Interviewer: The target is a TnsA endonuclease N-terminal domain-containing protein from Gammaproteobacteria, possibly just one domain of it: MSEGESSFLYLAEFRDSVIDIREQFPLLPIDLSIKIANTLDLRHPTIPDSKVLNVLTMDCLLTCYDKHKGVWYEAVSVKSKAEDLADKRTAEKLDIERVWWELLGVPFRVYINTPENQTVVVN

The starting design is a 68-residue minibinder: QPYEEYVDSVFAKMLEIAKLMPELSPEERREYIRELLKIIASSSFKEMDEFLDFNLKKIKEYIRRKSQ

Backbone model:
């Protein structure tokens, strides 16, 4: 777990609607993410120095509840800095993850761990 | 190769349902997502295909009735 993930988890626990947080949620079955990658004309990640395909994981999967809305989910990828998004391999991985959650109908977002985002606003 | 056919079928049905999501009520969307998340990692592609086929038919019927 990275420092950015720890910071995000701290802030997420302050949201009243968040009732559960799953960390490192695996995007299974792997053949689904492989199909997505091929459809996007992208190479699916492999384990370093290997041809073995690597299971993608979502940094955080939030389970949310509100008595009027019921239960819903939010998927979050956490990055330590905005410059990470400029890396081509990082962007390709995020595209696979985005489509995976879009196929499930779950909102997907990227959280960038900046000093501003680490500040808790109490009203 | 029945397995690969099920993977392609599951993908196509998930994509089609995703395109239909805006037509569903918020409650129906959440119920579908909740059930899908329960089975997606623990079911065979055949079982997922059957689940998706059932839900796709149900969603299309709901939309058809709503538009009348």
């Amino acid at each position: 777990m990275s420092e950015g993930e720890s910071s995000f988890l701290y802030l997420a626990e302050f949201r009243d609607s968040v009732i559960d947080i799953r960390e490192q949620f695996p995007l299974l079955p792997i053949d689904l993410s492989i199909k997505i990658a091929n459809t996007l004309d992208l190479r699916h990640p492999t384990i370093p120095d290997s041809k073995v395909l690597n299971v993608l994981t979502m940094d955080c999967l939030l389970t949310c509840y509100d008595k009027h809305k019921g239960v819903w989910y939010e998927a979050v990828s956490v990055k330590s800095k905005a410059e990470d998004l400029a890396d081509k391999r990082t962007a390709e991985k995020l595209d696979i993850e985005r489509v995976w959650w879009e196929l499930l109908g779950v909102p997907f977002r990227v959280y960038i761990n900046t000093p501003e985002n680490q500040t808790v606003v109490v009203n | 190769q029945p397995y690969e056919e099920y993977v392609d079928s599951v993908f196509a049905k998930m994509l089609e349902i995703a395109k239909l999501m805006p037509e569903l009520s918020p409650e129906e969307r959440r119920e579908y997502i909740r059930e899908l998340l329960k089975i997606i990692a623990s079911s065979s592609f055949k079982e997922m295909d059957e689940f998706l086929d059932f839900n796709l038919k149900k969603i299309k019927e709901y939309i058809r009735r709503k538009s009348q």

Where do they meet?

Designer: The target offers helical stretches at D31 to T39 and W100 to L104, strand residues K69 to Y73, and loops around F25 to P29 and G105. Three binder helices face this site. All structures and outcomes here are computed, with no experimental check.

Interviewer: Binder I33, in helix 2, rests against the target's Y73 and G105. How does predicted affinity change with I to H at position 33?

Designer: It falls sharply, and no reliable pose emerges. A flat, polar imidazole probably fits this surface less well than a branched hydrocarbon.

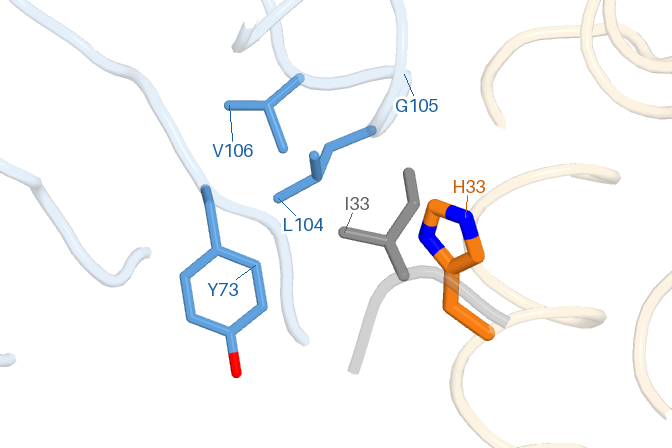
I to H at position 33, overlaid on the earlier pose near Y73 and G105, with the old side chain gray, the new orange and target residues blue. Throughout, dashed lines are the polar contacts of just the one model drawn; the text goes by what most predictions agree on, which may be fewer bonds.

Interviewer: Binder L37, one turn along, touches the target's Y73 and L104. Does L to A at position 37 reduce binding?

Designer: Yes, predicted binding drops, and the pose becomes uncertain. Alanine's methyl likely cannot fill the space leucine occupies.

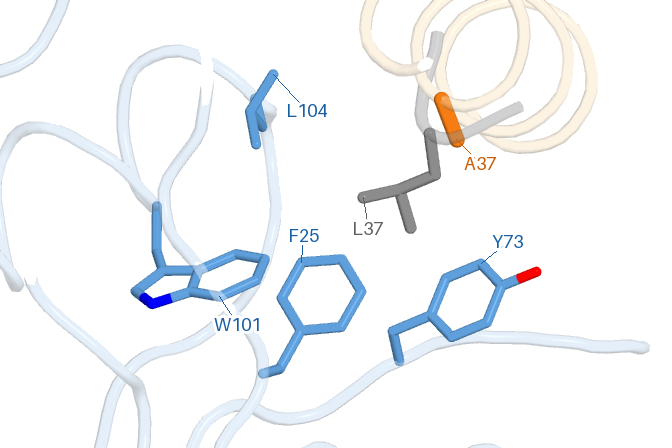
L to A at position 37, with target F25, Y73, W101 and L104.

Interviewer: Binder F45, in helix 3, lies against the target's P29 and D31. Does F to H at position 45 make a stronger partner?

Designer: No, a much weaker one is predicted, with no dependable placement. Histidine keeps a ring, but a smaller, more polar one that may cover proline poorly.

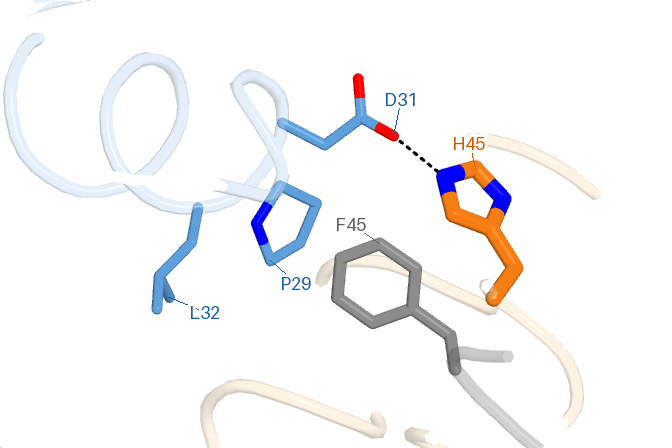
F to H at position 45, with target P29, D31 and L32.

Interviewer: Binder L36, in helix 2, contacts the target's L104. Is binding enhanced by L to K at position 36?

Designer: No, it is predicted to be greatly diminished, and the complex is unresolved. Putting a charge into a leucine-to-leucine contact probably costs hydration without repayment.

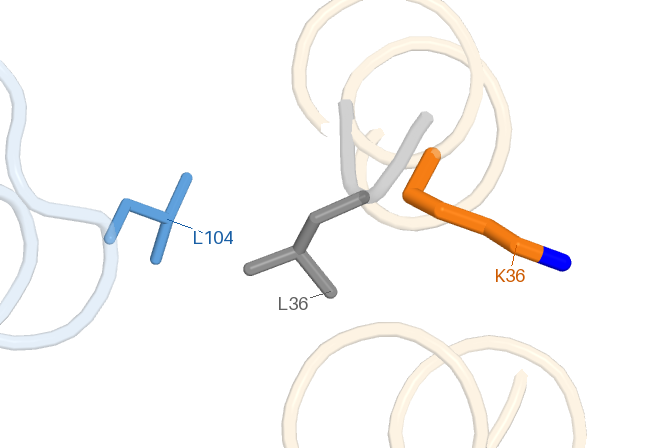
L to K at position 36, overlaid on the earlier pose beside target L104.

Interviewer: Return to binder I33, against the target's Y73 and G105. Rank I to E at position 33 against the running best.

Designer: The running best is predicted to bind far more strongly; the variant has no trustworthy pose. With both histidine and glutamate faring badly, this spot seems to need a nonpolar side chain.

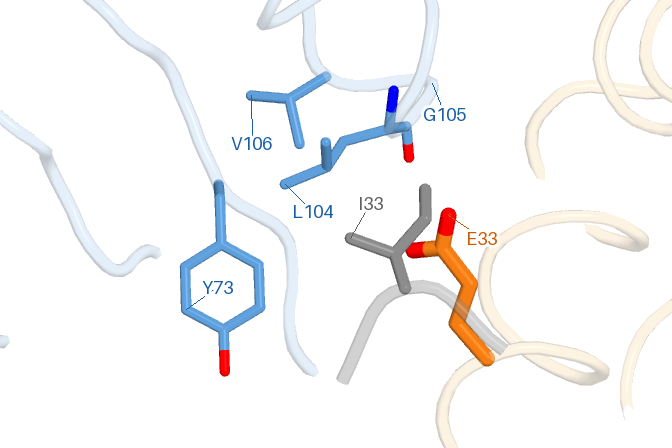
I to E at position 33, overlaid on the earlier pose near target Y73 and G105.

Interviewer: Binder V7, in helix 1, touches the target's D31. What does V to H at position 7 do to affinity?

Designer: Predicted affinity falls steeply, leaving the arrangement unclear. Histidine can pair with aspartate in principle, but its ring may be too bulky here.

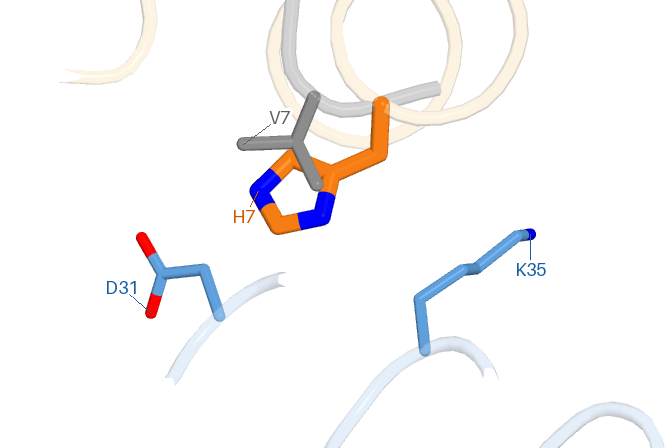
V to H at position 7, with target D31 and K35.

Interviewer: Binder M21, also in helix 1, only grazes the target's L104 and G105. Does M to V at position 21 reduce binding?

Designer: Yes, in the prediction it does. Valine makes no consistent target contact. So marginal a loss hardly explains the result, though valine also suits helices less well.

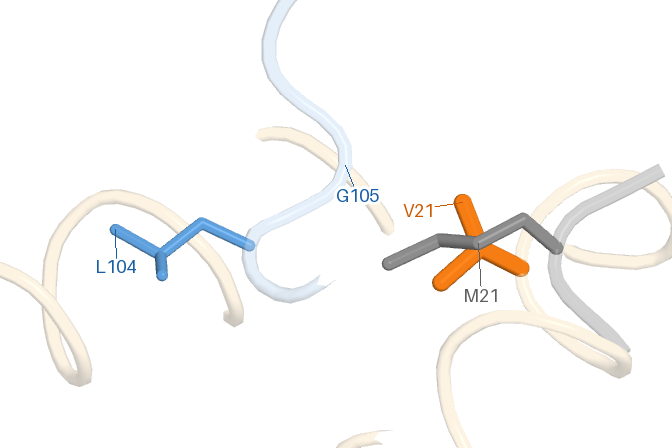
M to V at position 21, with target L104 and G105.

Interviewer: Binder F11, in helix 1, sits against the target's K35, I36, T39 and L103. Does F to M at position 11 make a stronger partner?

Designer: Yes, a stronger one is predicted, and this design becomes the running best. Methionine keeps K35 and L103, trading I36 and T39 for L32. Elsewhere, binder I33 shifts from target G105 to V106, binder L37 reaches F25, and binder A41 reaches L28. The flexible side chain may let this particular design settle differently.

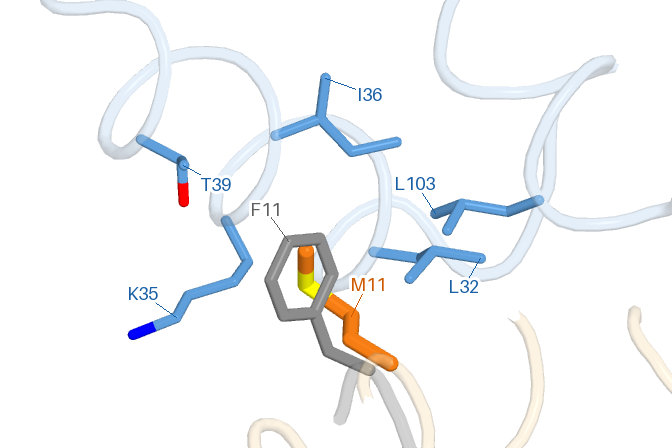
F to M at position 11, with target L32, K35, I36, T39 and L103.

Interviewer: Binder M14, a turn further on, nestles among the target's L32, L103 and L104. Is binding enhanced by M to W at position 14?

Designer: No, predicted binding is much diminished, with no convincing pose. A rigid indole probably cannot fit where slender methionine threads between three leucines.

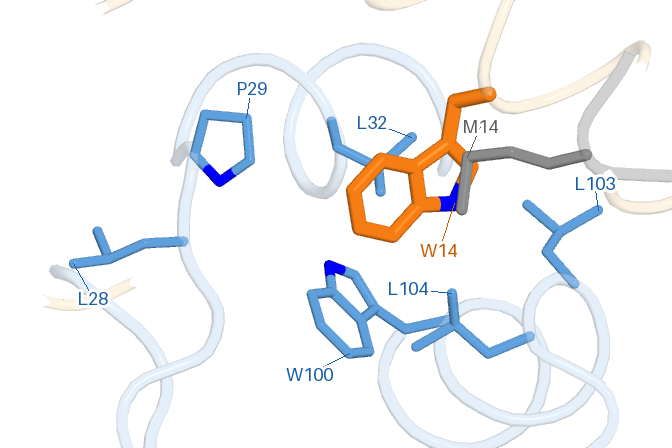
M to W at position 14, with target L32, W100, L103 and L104.

Interviewer: Binder A41, in a loop, touches the target's L28. Which binds more strongly, the running best or the design with A to V at position 41?

Designer: The running best, by a wide predicted margin. Valine contacts target F25 instead of L28, and binder M11 loses target L103. Branching so near the backbone may push the binder out of position.

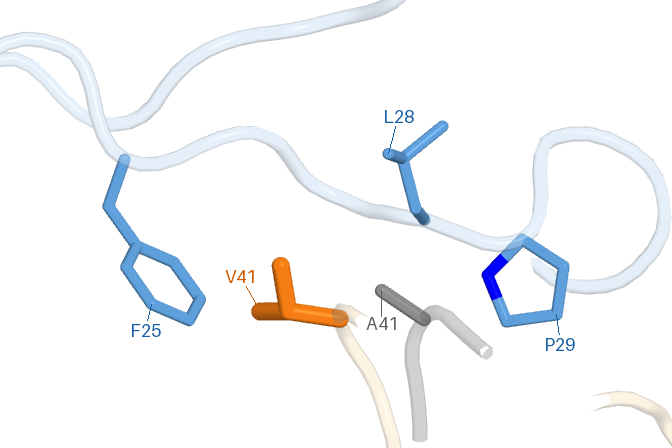
A to V at position 41, with target F25, L28 and P29.

Interviewer: Binder F45 now contacts the target's L32 as well as P29 and D31. Describe the effect of F to H at position 45 in this background.

Designer: Predicted affinity falls heavily, and the pose is again uncertain. The same result with either residue at binder position 11 suggests a local mismatch.

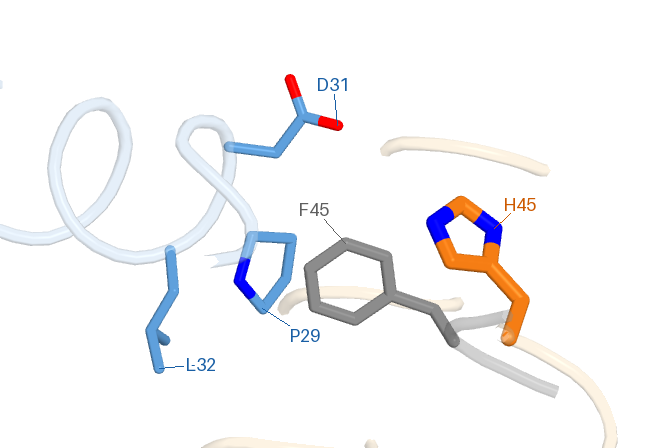
F to H at position 45, with target P29, D31 and L32.

Interviewer: With binder F45 on those same three residues, does F to W at position 45 reduce binding?

Designer: Yes, the predicted reduction is large, with no credible placement. Aromaticity alone appears insufficient: histidine is smaller, tryptophan larger, and neither seems to match phenylalanine's fit.

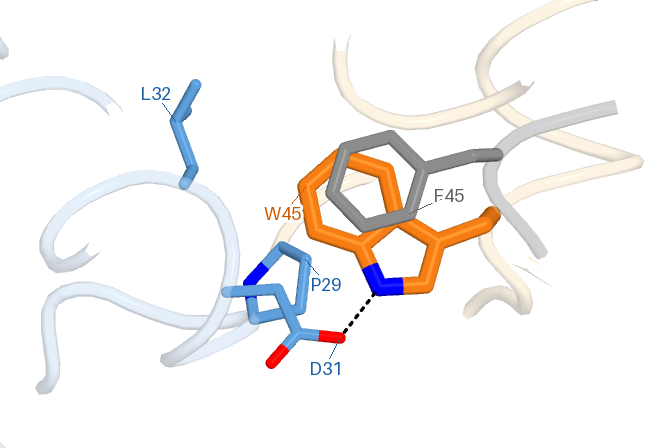
F to W at position 45, with target P29, D31 and L32.

Interviewer: Back to binder A41, beside the target's L28. Does A to Q at position 41 make a stronger partner?

Designer: Yes, it is predicted to, and it becomes the running best. Glutamine lies along target F25, P26 and L28 and hydrogen-bonds to the P26 backbone, while binder I33 loses target V106. Unlike valine, glutamine is slim near its base, which probably lets it extend along the loop and place its amide.

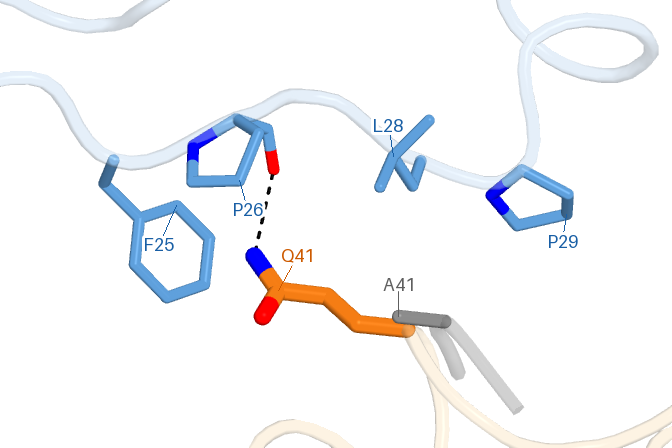
A to Q at position 41, with target F25, P26, L28 and P29.

Interviewer: Binder R30, in helix 2, currently leans on the target's V71. Is binding enhanced by R to K at position 30?

Designer: No, predicted binding is essentially unaltered, so arginine stays. Lysine keeps V71, and binder I33 regains target V106. Either long, positive side chain can apparently supply this contact.

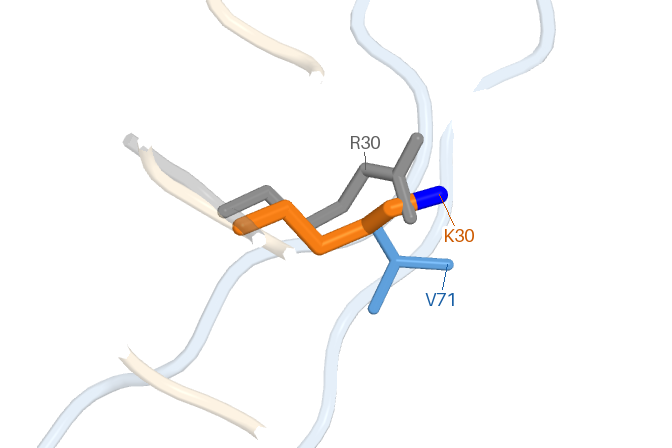
R to K at position 30, with target V71.

Interviewer: Binder I40, in helix 2, meets the target's W100 and L104. Rank I to L at position 40 against the running best.

Designer: They look equivalent in the prediction, and isoleucine stays. Leucine keeps both contacts and adds target P29. Binder I33 gains target V106, but binder R34 loses Y73 and binder Q41 no longer packs against P26. The gains and losses may cancel.

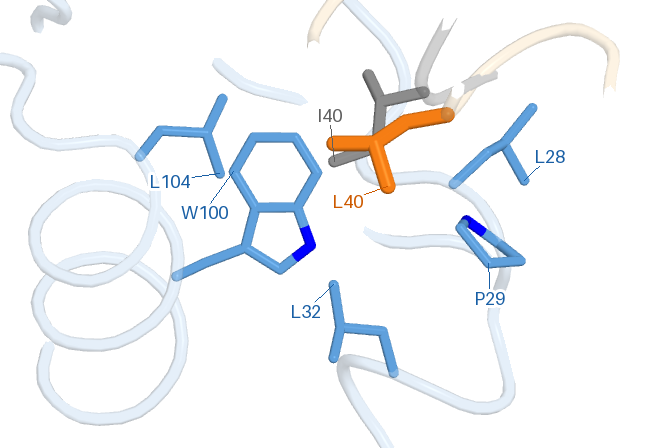
I to L at position 40, with target P29, W100 and L104.

Interviewer: Binder L37 now sits among the target's F25, L61, Y73 and W101. What happens to affinity with L to G at position 37?

Designer: Predicted affinity plunges, and no reliable complex emerges. As with alanine, a hydrophobic pocket is probably left empty, and glycine may also loosen helix 2.

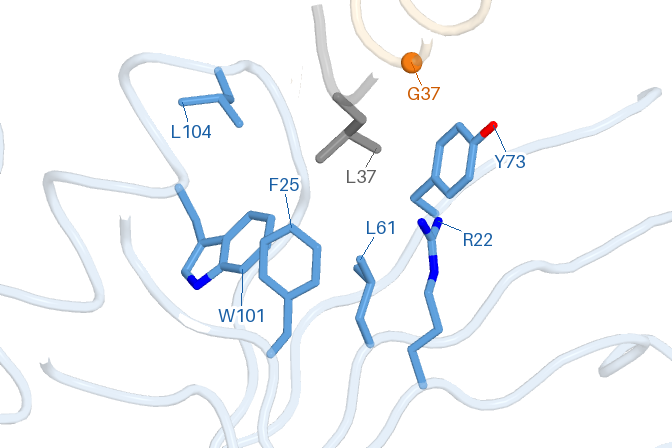
L to G at position 37, overlaid on the earlier pose near target F25, L61, Y73 and W101.

Interviewer: Binder M11 now touches the target's K35, T39 and L103. Does M to F at position 11 reduce binding?

Designer: No, predicted binding increases, making this the running best. Phenylalanine keeps those contacts and recovers target I36. Binder M21 gains target G105, and binder R30 leaves V71 to rest against K69 and hydrogen-bond to its backbone. Binder V7 loses target K35, and binder R34 loses Y73. Methionine comes out ahead with A41 and phenylalanine with Q41, so the preference may depend on context; the contacts alone don't explain why.

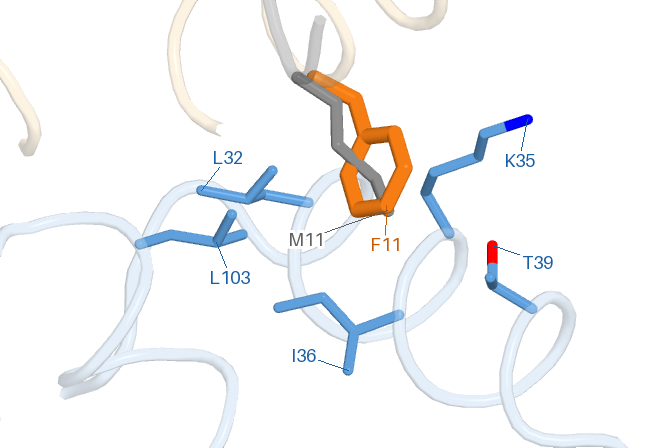
M to F at position 11, with target L32, K35, I36, T39 and L103.

Interviewer: Which design is best overall?

Designer: That one, with this sequence: QPYEEYVDSVFAKMLEIAKLMPELSPEERREYIRELLKIIQSSSFKEMDEFLDFNLKKIKEYIRRKSQ

Because position 11 reverts, its only net substitution is A to Q at position 41. It is predicted to bind far more strongly than the start, with a confidently modelled interface.

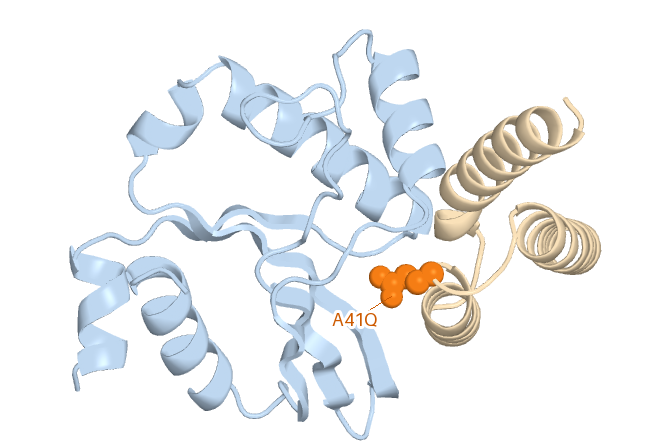
The final complex, target pale blue and binder pale orange, with the side chain differing from the start as orange spheres.

Interviewer: What does this target want from a binder?

Designer: The predictions favor closely fitted hydrophobic side chains: binder F11 against the target's K35, I36, T39 and L103, slender M14 among its leucines, and I33, L36, L37 and isoleucine or leucine at 40 across its Y73, W100 and L104. Binder F45 suits target P29, and compact V7 suits target D31.

They also favor Q41 reaching the target's P26 backbone, and accept arginine or lysine at binder position 30. Binder Y3 hydrogen-bonds to target D31 and binder D8 forms a salt bridge with target K35, though neither is varied here.

On the binder, they disfavor polar or charged residues at 33 and 36, shrinking 37, bulky rings at 7 and 14, histidine or tryptophan at 45, and valine at 21 or 41.